# Designing a minibinder against a Mor transcription activator

A phenylalanine stands out on the helical surface of this target, a Mor transcription activator family protein from Enterobacterales. Around it lie aliphatic side chains, more aromatic rings and a few charges. The structures and binding outcomes here come from computer prediction, not measurement.

Target: MYISPMAIKRHKLYEEISKHVHAFVRSNGGDETFAEELSNGVVKLIANLFGGQNMTFPKDALYDMKYRDLILYKEYMGSKNIAVLSQKYGMSERGIRKVIERVREQLKTEKPSVKE

Starting minibinder: MSREEVERFVELLRRLVALFPERPEDLDPEELADRLTAFIVDQKKRGELDDGAAILLVKILGSIMAFYMDDPGPEEVAERLLERVLERLRRER

Each trial modifies the template, meaning the best design so far. Residues belong to the binder unless labeled as the target's.

## The end of helix 3 and the loops

Trial 1 changes Phe20 to Tyr, Glu22 to Tyr, Lys59 to Arg and Phe67 to Trp. Phe20 rests on target Leu49, Glu22 and Lys59 make only glancing contact, and Phe67 sits among target Met6, Lys9, Arg10, Leu13 and Phe50. The variant is far inferior by the score. No reliable pose emerges, though Trp may crowd the enclosed site.

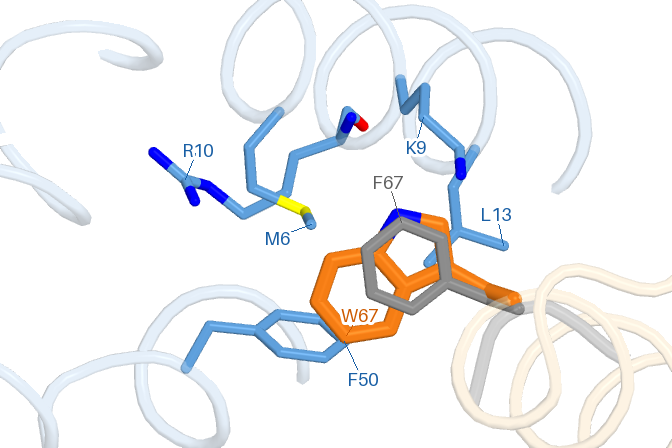
Phe67 to Trp overlaid on the template pose near target Met6, Leu13 and Phe50, with the old side chain gray, the new orange and target residues blue. These views use one predicted model apiece and draw its polar contacts as dashes; some don't hold up in repeat predictions, and the text doesn't count them.

Trial 2 takes Glu22 to Leu, Arg23 to Gln, Phe67 to Leu and Asp70 to Tyr. Arg23 has no stable contact, while Asp70 forms a salt bridge with target Lys9. This is computed to be strongly unfavorable, and the binder's placement is uncertain. Leu may underfill the space the ring occupied.

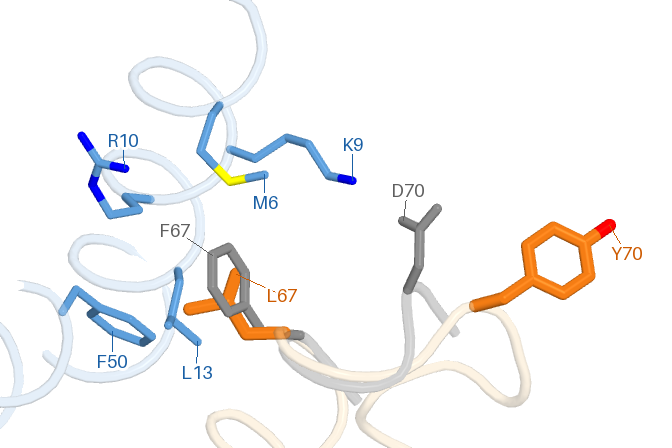
Phe67 to Leu and Asp70 to Tyr overlaid on the template pose near target Lys9 and Phe50.

## Helix 1 and the aliphatic patch

Trial 3 combines Leu13 to Val, Val17 to Ser, Pro21 to Trp and Ile64 to Val. Leu13, Val17 and Ile64 touch target Val42, Leu49 and Ile46 respectively, and Pro21 grazes target Leu49. The result is much inferior by the score, with no dependable pose. Shrinking these hydrophobic side chains together plausibly leaves gaps.

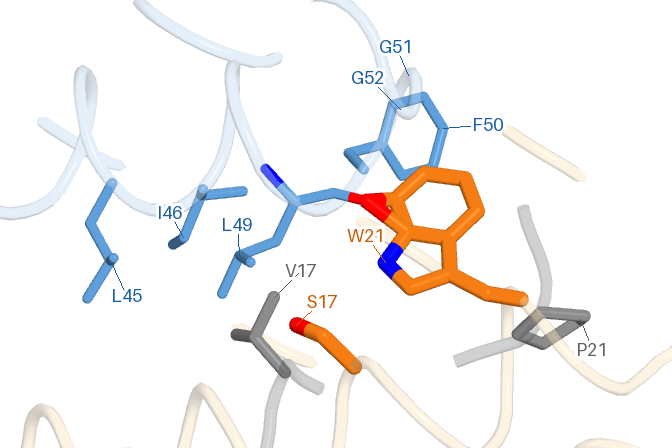
Pro21 to Trp and Val17 to Ser near target Leu45 and Leu49.

Trial 4 makes Arg3 to Ile, Leu13 to Tyr, Arg14 to His and Arg23 to Gln. Only Leu13 and Arg14 make steady contact, with target Val42 and Leu45 respectively. The set is computed to be highly unfavorable. Without a trustworthy pose the cause is unclear, though Tyr may fit poorly where Leu sat.

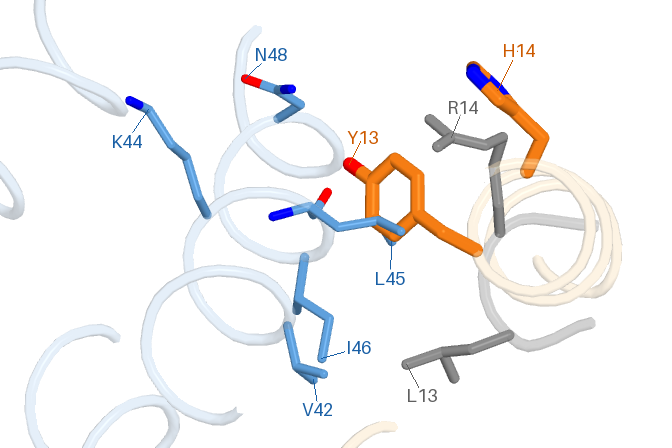
Leu13 to Tyr and Arg14 to His overlaid on the template pose near target Val42 and Leu45.

## The middle of helix 3 and the amino terminus

Trial 5 changes Val17 to Leu, Ile55 to Ala, Leu56 to Thr and Ile60 to Val. Leu56 lies against target His20 and Phe24, Ile60 meets target Ile17, and Ile55 has no lasting partner. Superior by the score, this becomes the template. Leu17 reaches target Leu45 as well as Leu49, while Thr56 keeps target Phe24 and Val60 keeps target Ile17. Phe9 and Ala53 now meet target Phe24 too, suggesting that smaller side chains let the helices settle closer.

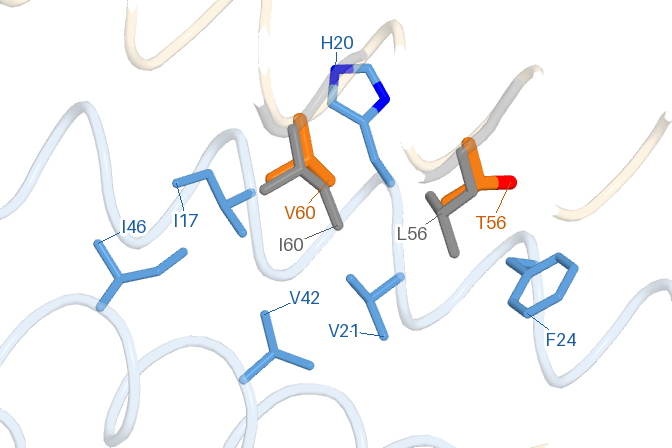
Leu56 to Thr and Ile60 to Val near target Ile17, His20 and Phe24.

Trial 6 pairs Val6 to Gly with Ser63 to His. Val6 contacts target Phe34 and Leu38, whereas Ser63 only skims the target helix around His20. The pair is computed to be strongly favorable and is carried forward. His63 lies against target Glu16 and Ile17 and hydrogen-bonds to target His20. Gly6 gives up most of its contact, but Met1 gains target Phe34 and Phe9 gains target Val42. Both the new bond and the freed space could contribute.

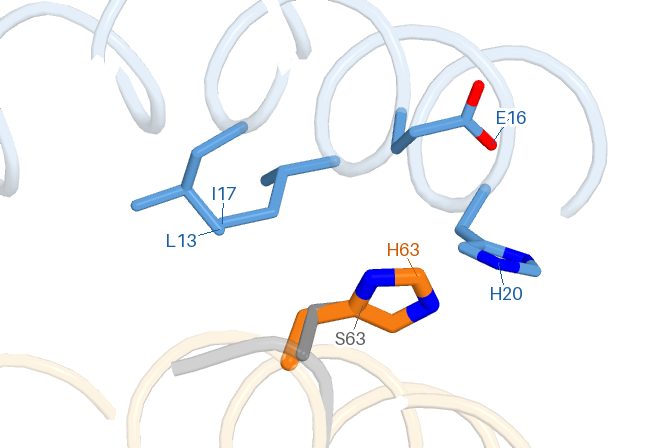
Ser63 to His near target Glu16, Ile17 and His20.

Trial 7 tries Met1 to Leu and Phe67 to Trp. Met1 touches target Phe24, Val25, Asn28 and Phe34, with a backbone hydrogen bond to that Asn, and Phe67 occupies its original site. By the score, the variant is inferior. Leu1 preserves Met's contacts, but Trp67 loses target Phe50, which Leu17 and Phe20 pick up. The larger ring is the likelier culprit.

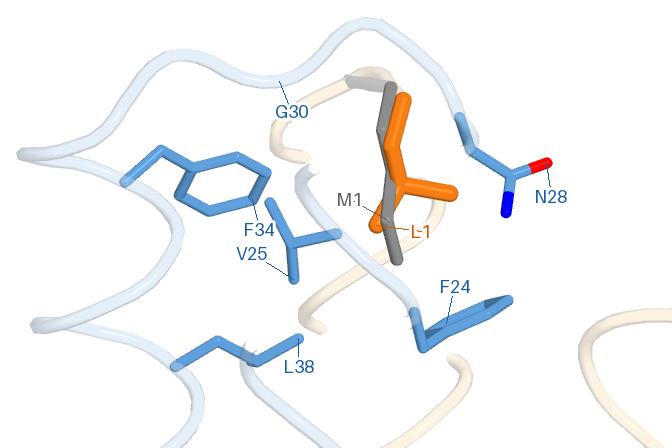
Met1 to Leu near target Phe24, Val25, Asn28 and Phe34.

Trial 8 makes Arg3 to Trp, Gly6 to Met, Leu17 to Tyr and Ile64 to Leu. In this template Arg3 pairs with target Glu37, Gly6 is barely in contact, Leu17 covers target Leu45 and Leu49, and Ile64 meets target Ile17 and Ile46. The combination is computed to be very unfavorable and cannot be placed reliably. Added bulk on helix 1 may push the partners apart.

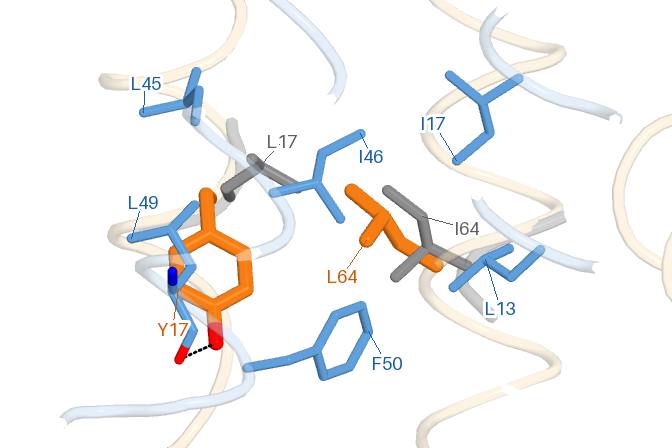
Ile64 to Leu and Leu17 to Tyr near target Ile46, Leu49 and Phe50.

Trial 9 takes Leu17 to Ser and His63 to Tyr, altering the contacts with target Leu45, Leu49 and His20. It is inferior by the score. Ser17 merely brushes target Leu49. Tyr63 spreads across target Leu13, Glu16, Ile17 and His20 but lacks the hydrogen bond, and Ile64 loses target Ile17. The broader ring apparently cannot offset these losses.

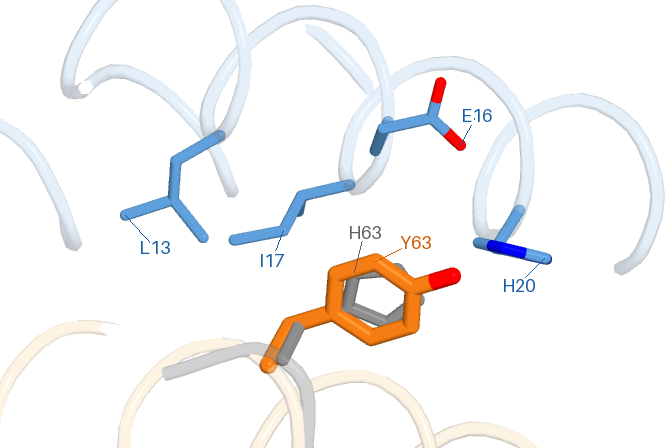
His63 to Tyr near target Leu13, Glu16, Ile17 and His20.

Trial 10 changes Met1 to His and Thr56 to Ser, both at residues touching target Phe24. The outcome is computed to be sharply unfavorable. His1 makes no stable contact, and Ala53 leaves target Phe24, although Ser56 stays on that ring and hydrogen-bonds to target His20. Losing the hydrophobic terminal anchor probably dominates.

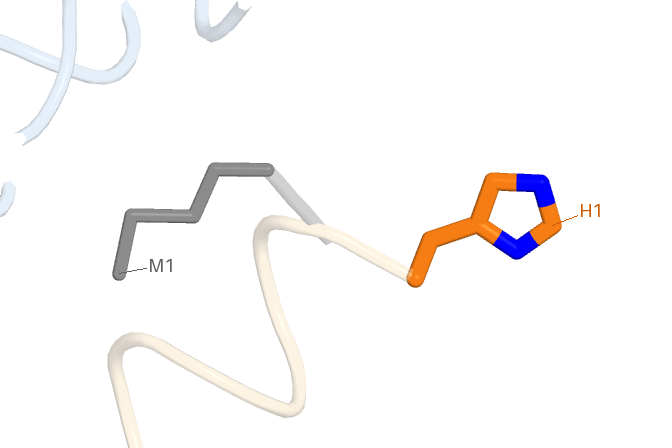
Met1 to His, with the old binder overlaid on the new pose and no target residue near enough to draw.

## The rim and the hydrophobic center

Trial 11 tries Gly52 to Met and Asp70 to Val. Gly52 grazes target Phe24, and Asp70 pairs with target Lys9. The variant is about level by the score, so the template stays. Met52 leans on target Phe24, Val70 has no partner, and the Phe67 backbone hydrogen-bonds to target Lys9. The salt bridge seems dispensable, or the gains compensate.

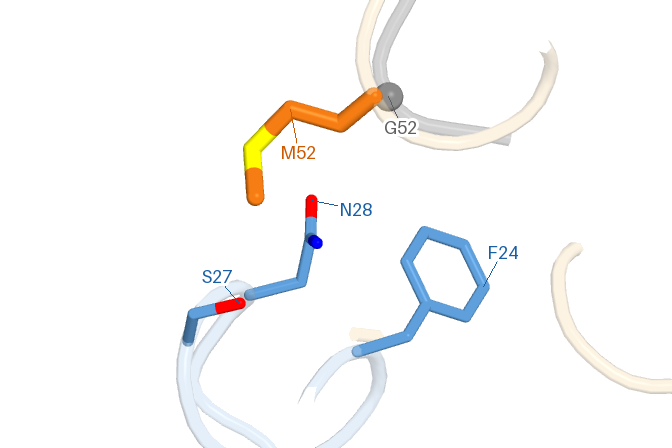
Gly52 to Met near target Phe24, Ser27 and Asn28.

Trial 12 combines Val10 to Leu, Leu17 to Asn, Val60 to Thr and Asp70 to Lys. Val10 lightly touches target Leu38, Val42 and Leu45, and the others hold target Leu45 and Leu49, Ile17, and Lys9 respectively. It is far inferior by the score, with no convincing pose. Polar groups on hydrophobic surfaces and repulsion from target Lys9 are plausible causes.

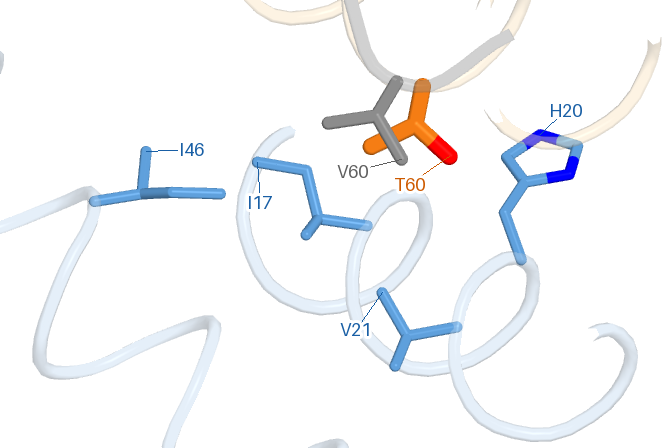
Val60 to Thr near target Ile17, Val21 and Ile46.

Trial 13 makes Met1 to Val, Arg3 to Ala, Phe9 to Met and Phe67 to Trp. This alters the terminal anchor, the bridge to target Glu37, the ring spanning target Phe24 and Val42, and the ring beside target Phe50. These replacements are computed to be heavily unfavorable. The pose is unresolved, perhaps because both ends of the interface are disturbed.

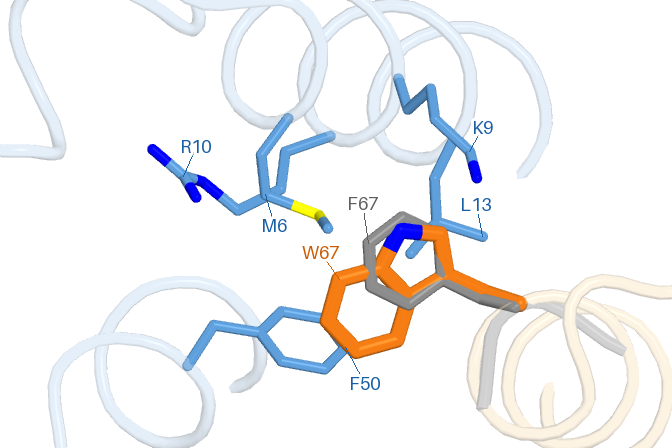
Phe67 to Trp overlaid on the template pose near target Met6, Leu13 and Phe50.

Trial 14 changes Glu31 to Arg, Lys45 to Leu, Gly52 to Ala and Ile64 to Leu. The first two make no steady contact, Gly52 skims target Phe24, and Ile64 touches target Ile17 and Ile46. This variant is superior by the score and becomes the template. Arg31 and Leu45 remain without partners, Ala52 settles against target Phe24, and Leu64 turns to target Leu49 and Phe50. Leu17 gains target Ile46, and His63 presses against target His20. Repacking of the center may explain the gain.

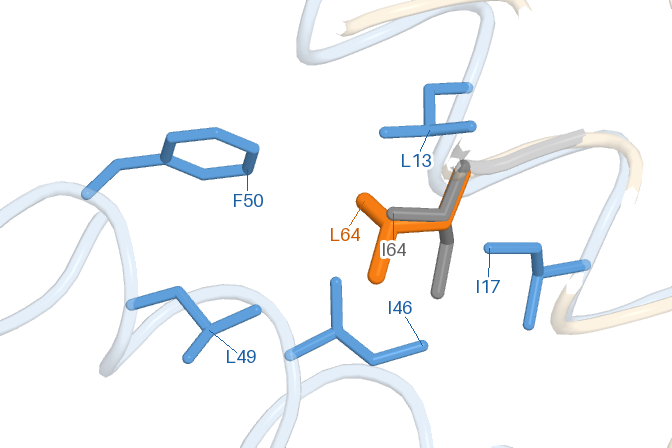
Ile64 to Leu near target Ile17, Ile46, Leu49 and Phe50.

Trial 15 takes Leu17 to Phe and Leu64 to Ile. Leu17 now contacts target Leu45 and Ile46, and Leu64 contacts target Leu49 and Phe50. The pair is computed to be unfavorable. Phe17 adds target Leu49, Ile64 returns to target Ile17 and Ile46, and Asp70's salt bridge gives way to a Phe67 backbone bond with target Lys9. The two leucines probably fit together better.

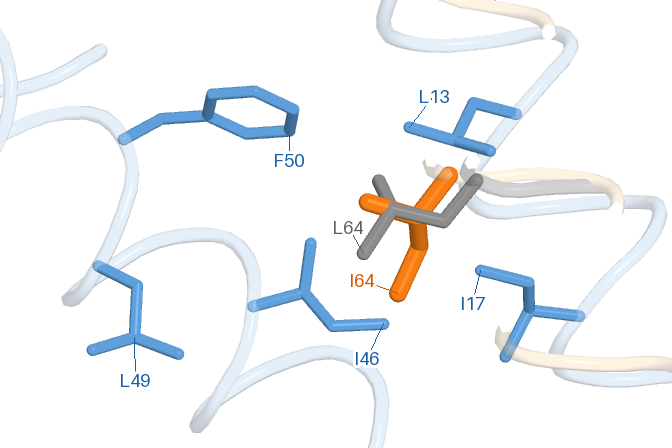
Leu64 to Ile near target Ile17, Ile46, Leu49 and Phe50.

Trial 16 combines Leu13 to Gly, Leu17 to Gln, Glu22 to Lys and Val60 to Ala. The leucines cover target Val42, Leu45 and Ile46, Val60 meets target Ile17, and Glu22 has no stable partner. By the score it is greatly inferior, and no credible pose forms. The replacements likely strip away too much hydrophobic surface.

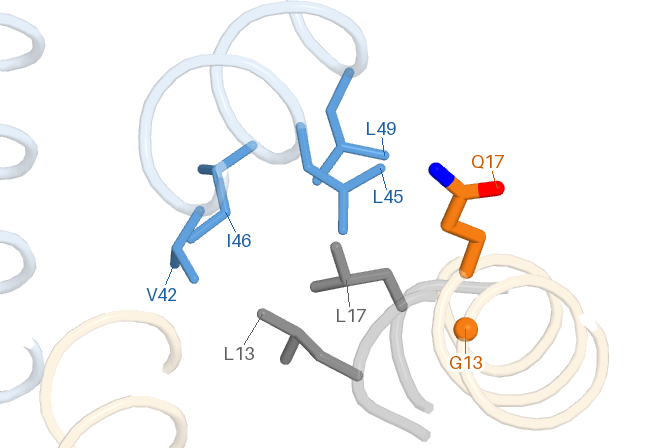
Leu17 to Gln and Leu13 to Gly overlaid on the template pose near target Val42, Leu45 and Ile46.

## What this target wants

The best design comes from trial 14 and retains the replacements of trials 5 and 6. It is far superior to the start by the score, with a confidently predicted interface.

Final minibinder: MSREEGERFVELLRRLLALFPERPEDLDPERLADRLTAFIVDQKLRGELDDAAAATLVKVLGHLMAFYMDDPGPEEVAERLLERVLERLRRER

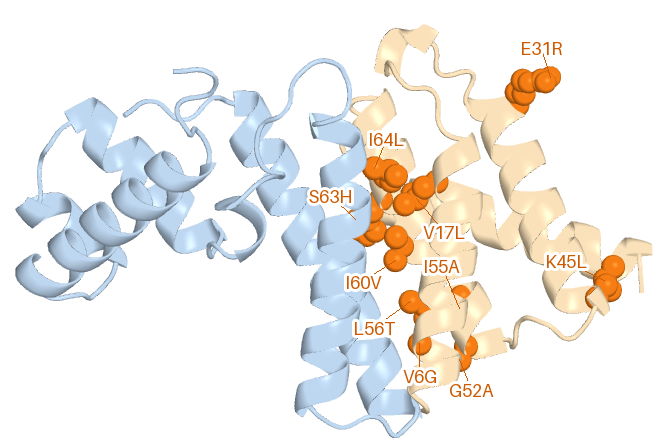
The final complex, with the target pale blue, the binder pale orange and side chains differing from the start as orange spheres.

Since replacements came in groups, single-position preferences are inferences. The predictions favor surrounding target Phe24 with a hydrophobic Met1, an aromatic Phe9 and compact residues at 52, 53 and 56, while keeping position 6 small. In the center, they favor leucines at 13, 17 and 64 against the target surface from Val42 to Phe50, with Val60 on target Ile17. His63 supplies a hydrogen bond to target His20, and Phe67 fills the site between target Met6 and Phe50. Salt bridges from Arg3 to target Glu37 and from Asp70 to target Lys9 line the rim, though the latter appears replaceable.

The predictions argue against polar or aromatic residues at 17, shrinking Leu13, histidine at 1, and Trp or Leu at 67.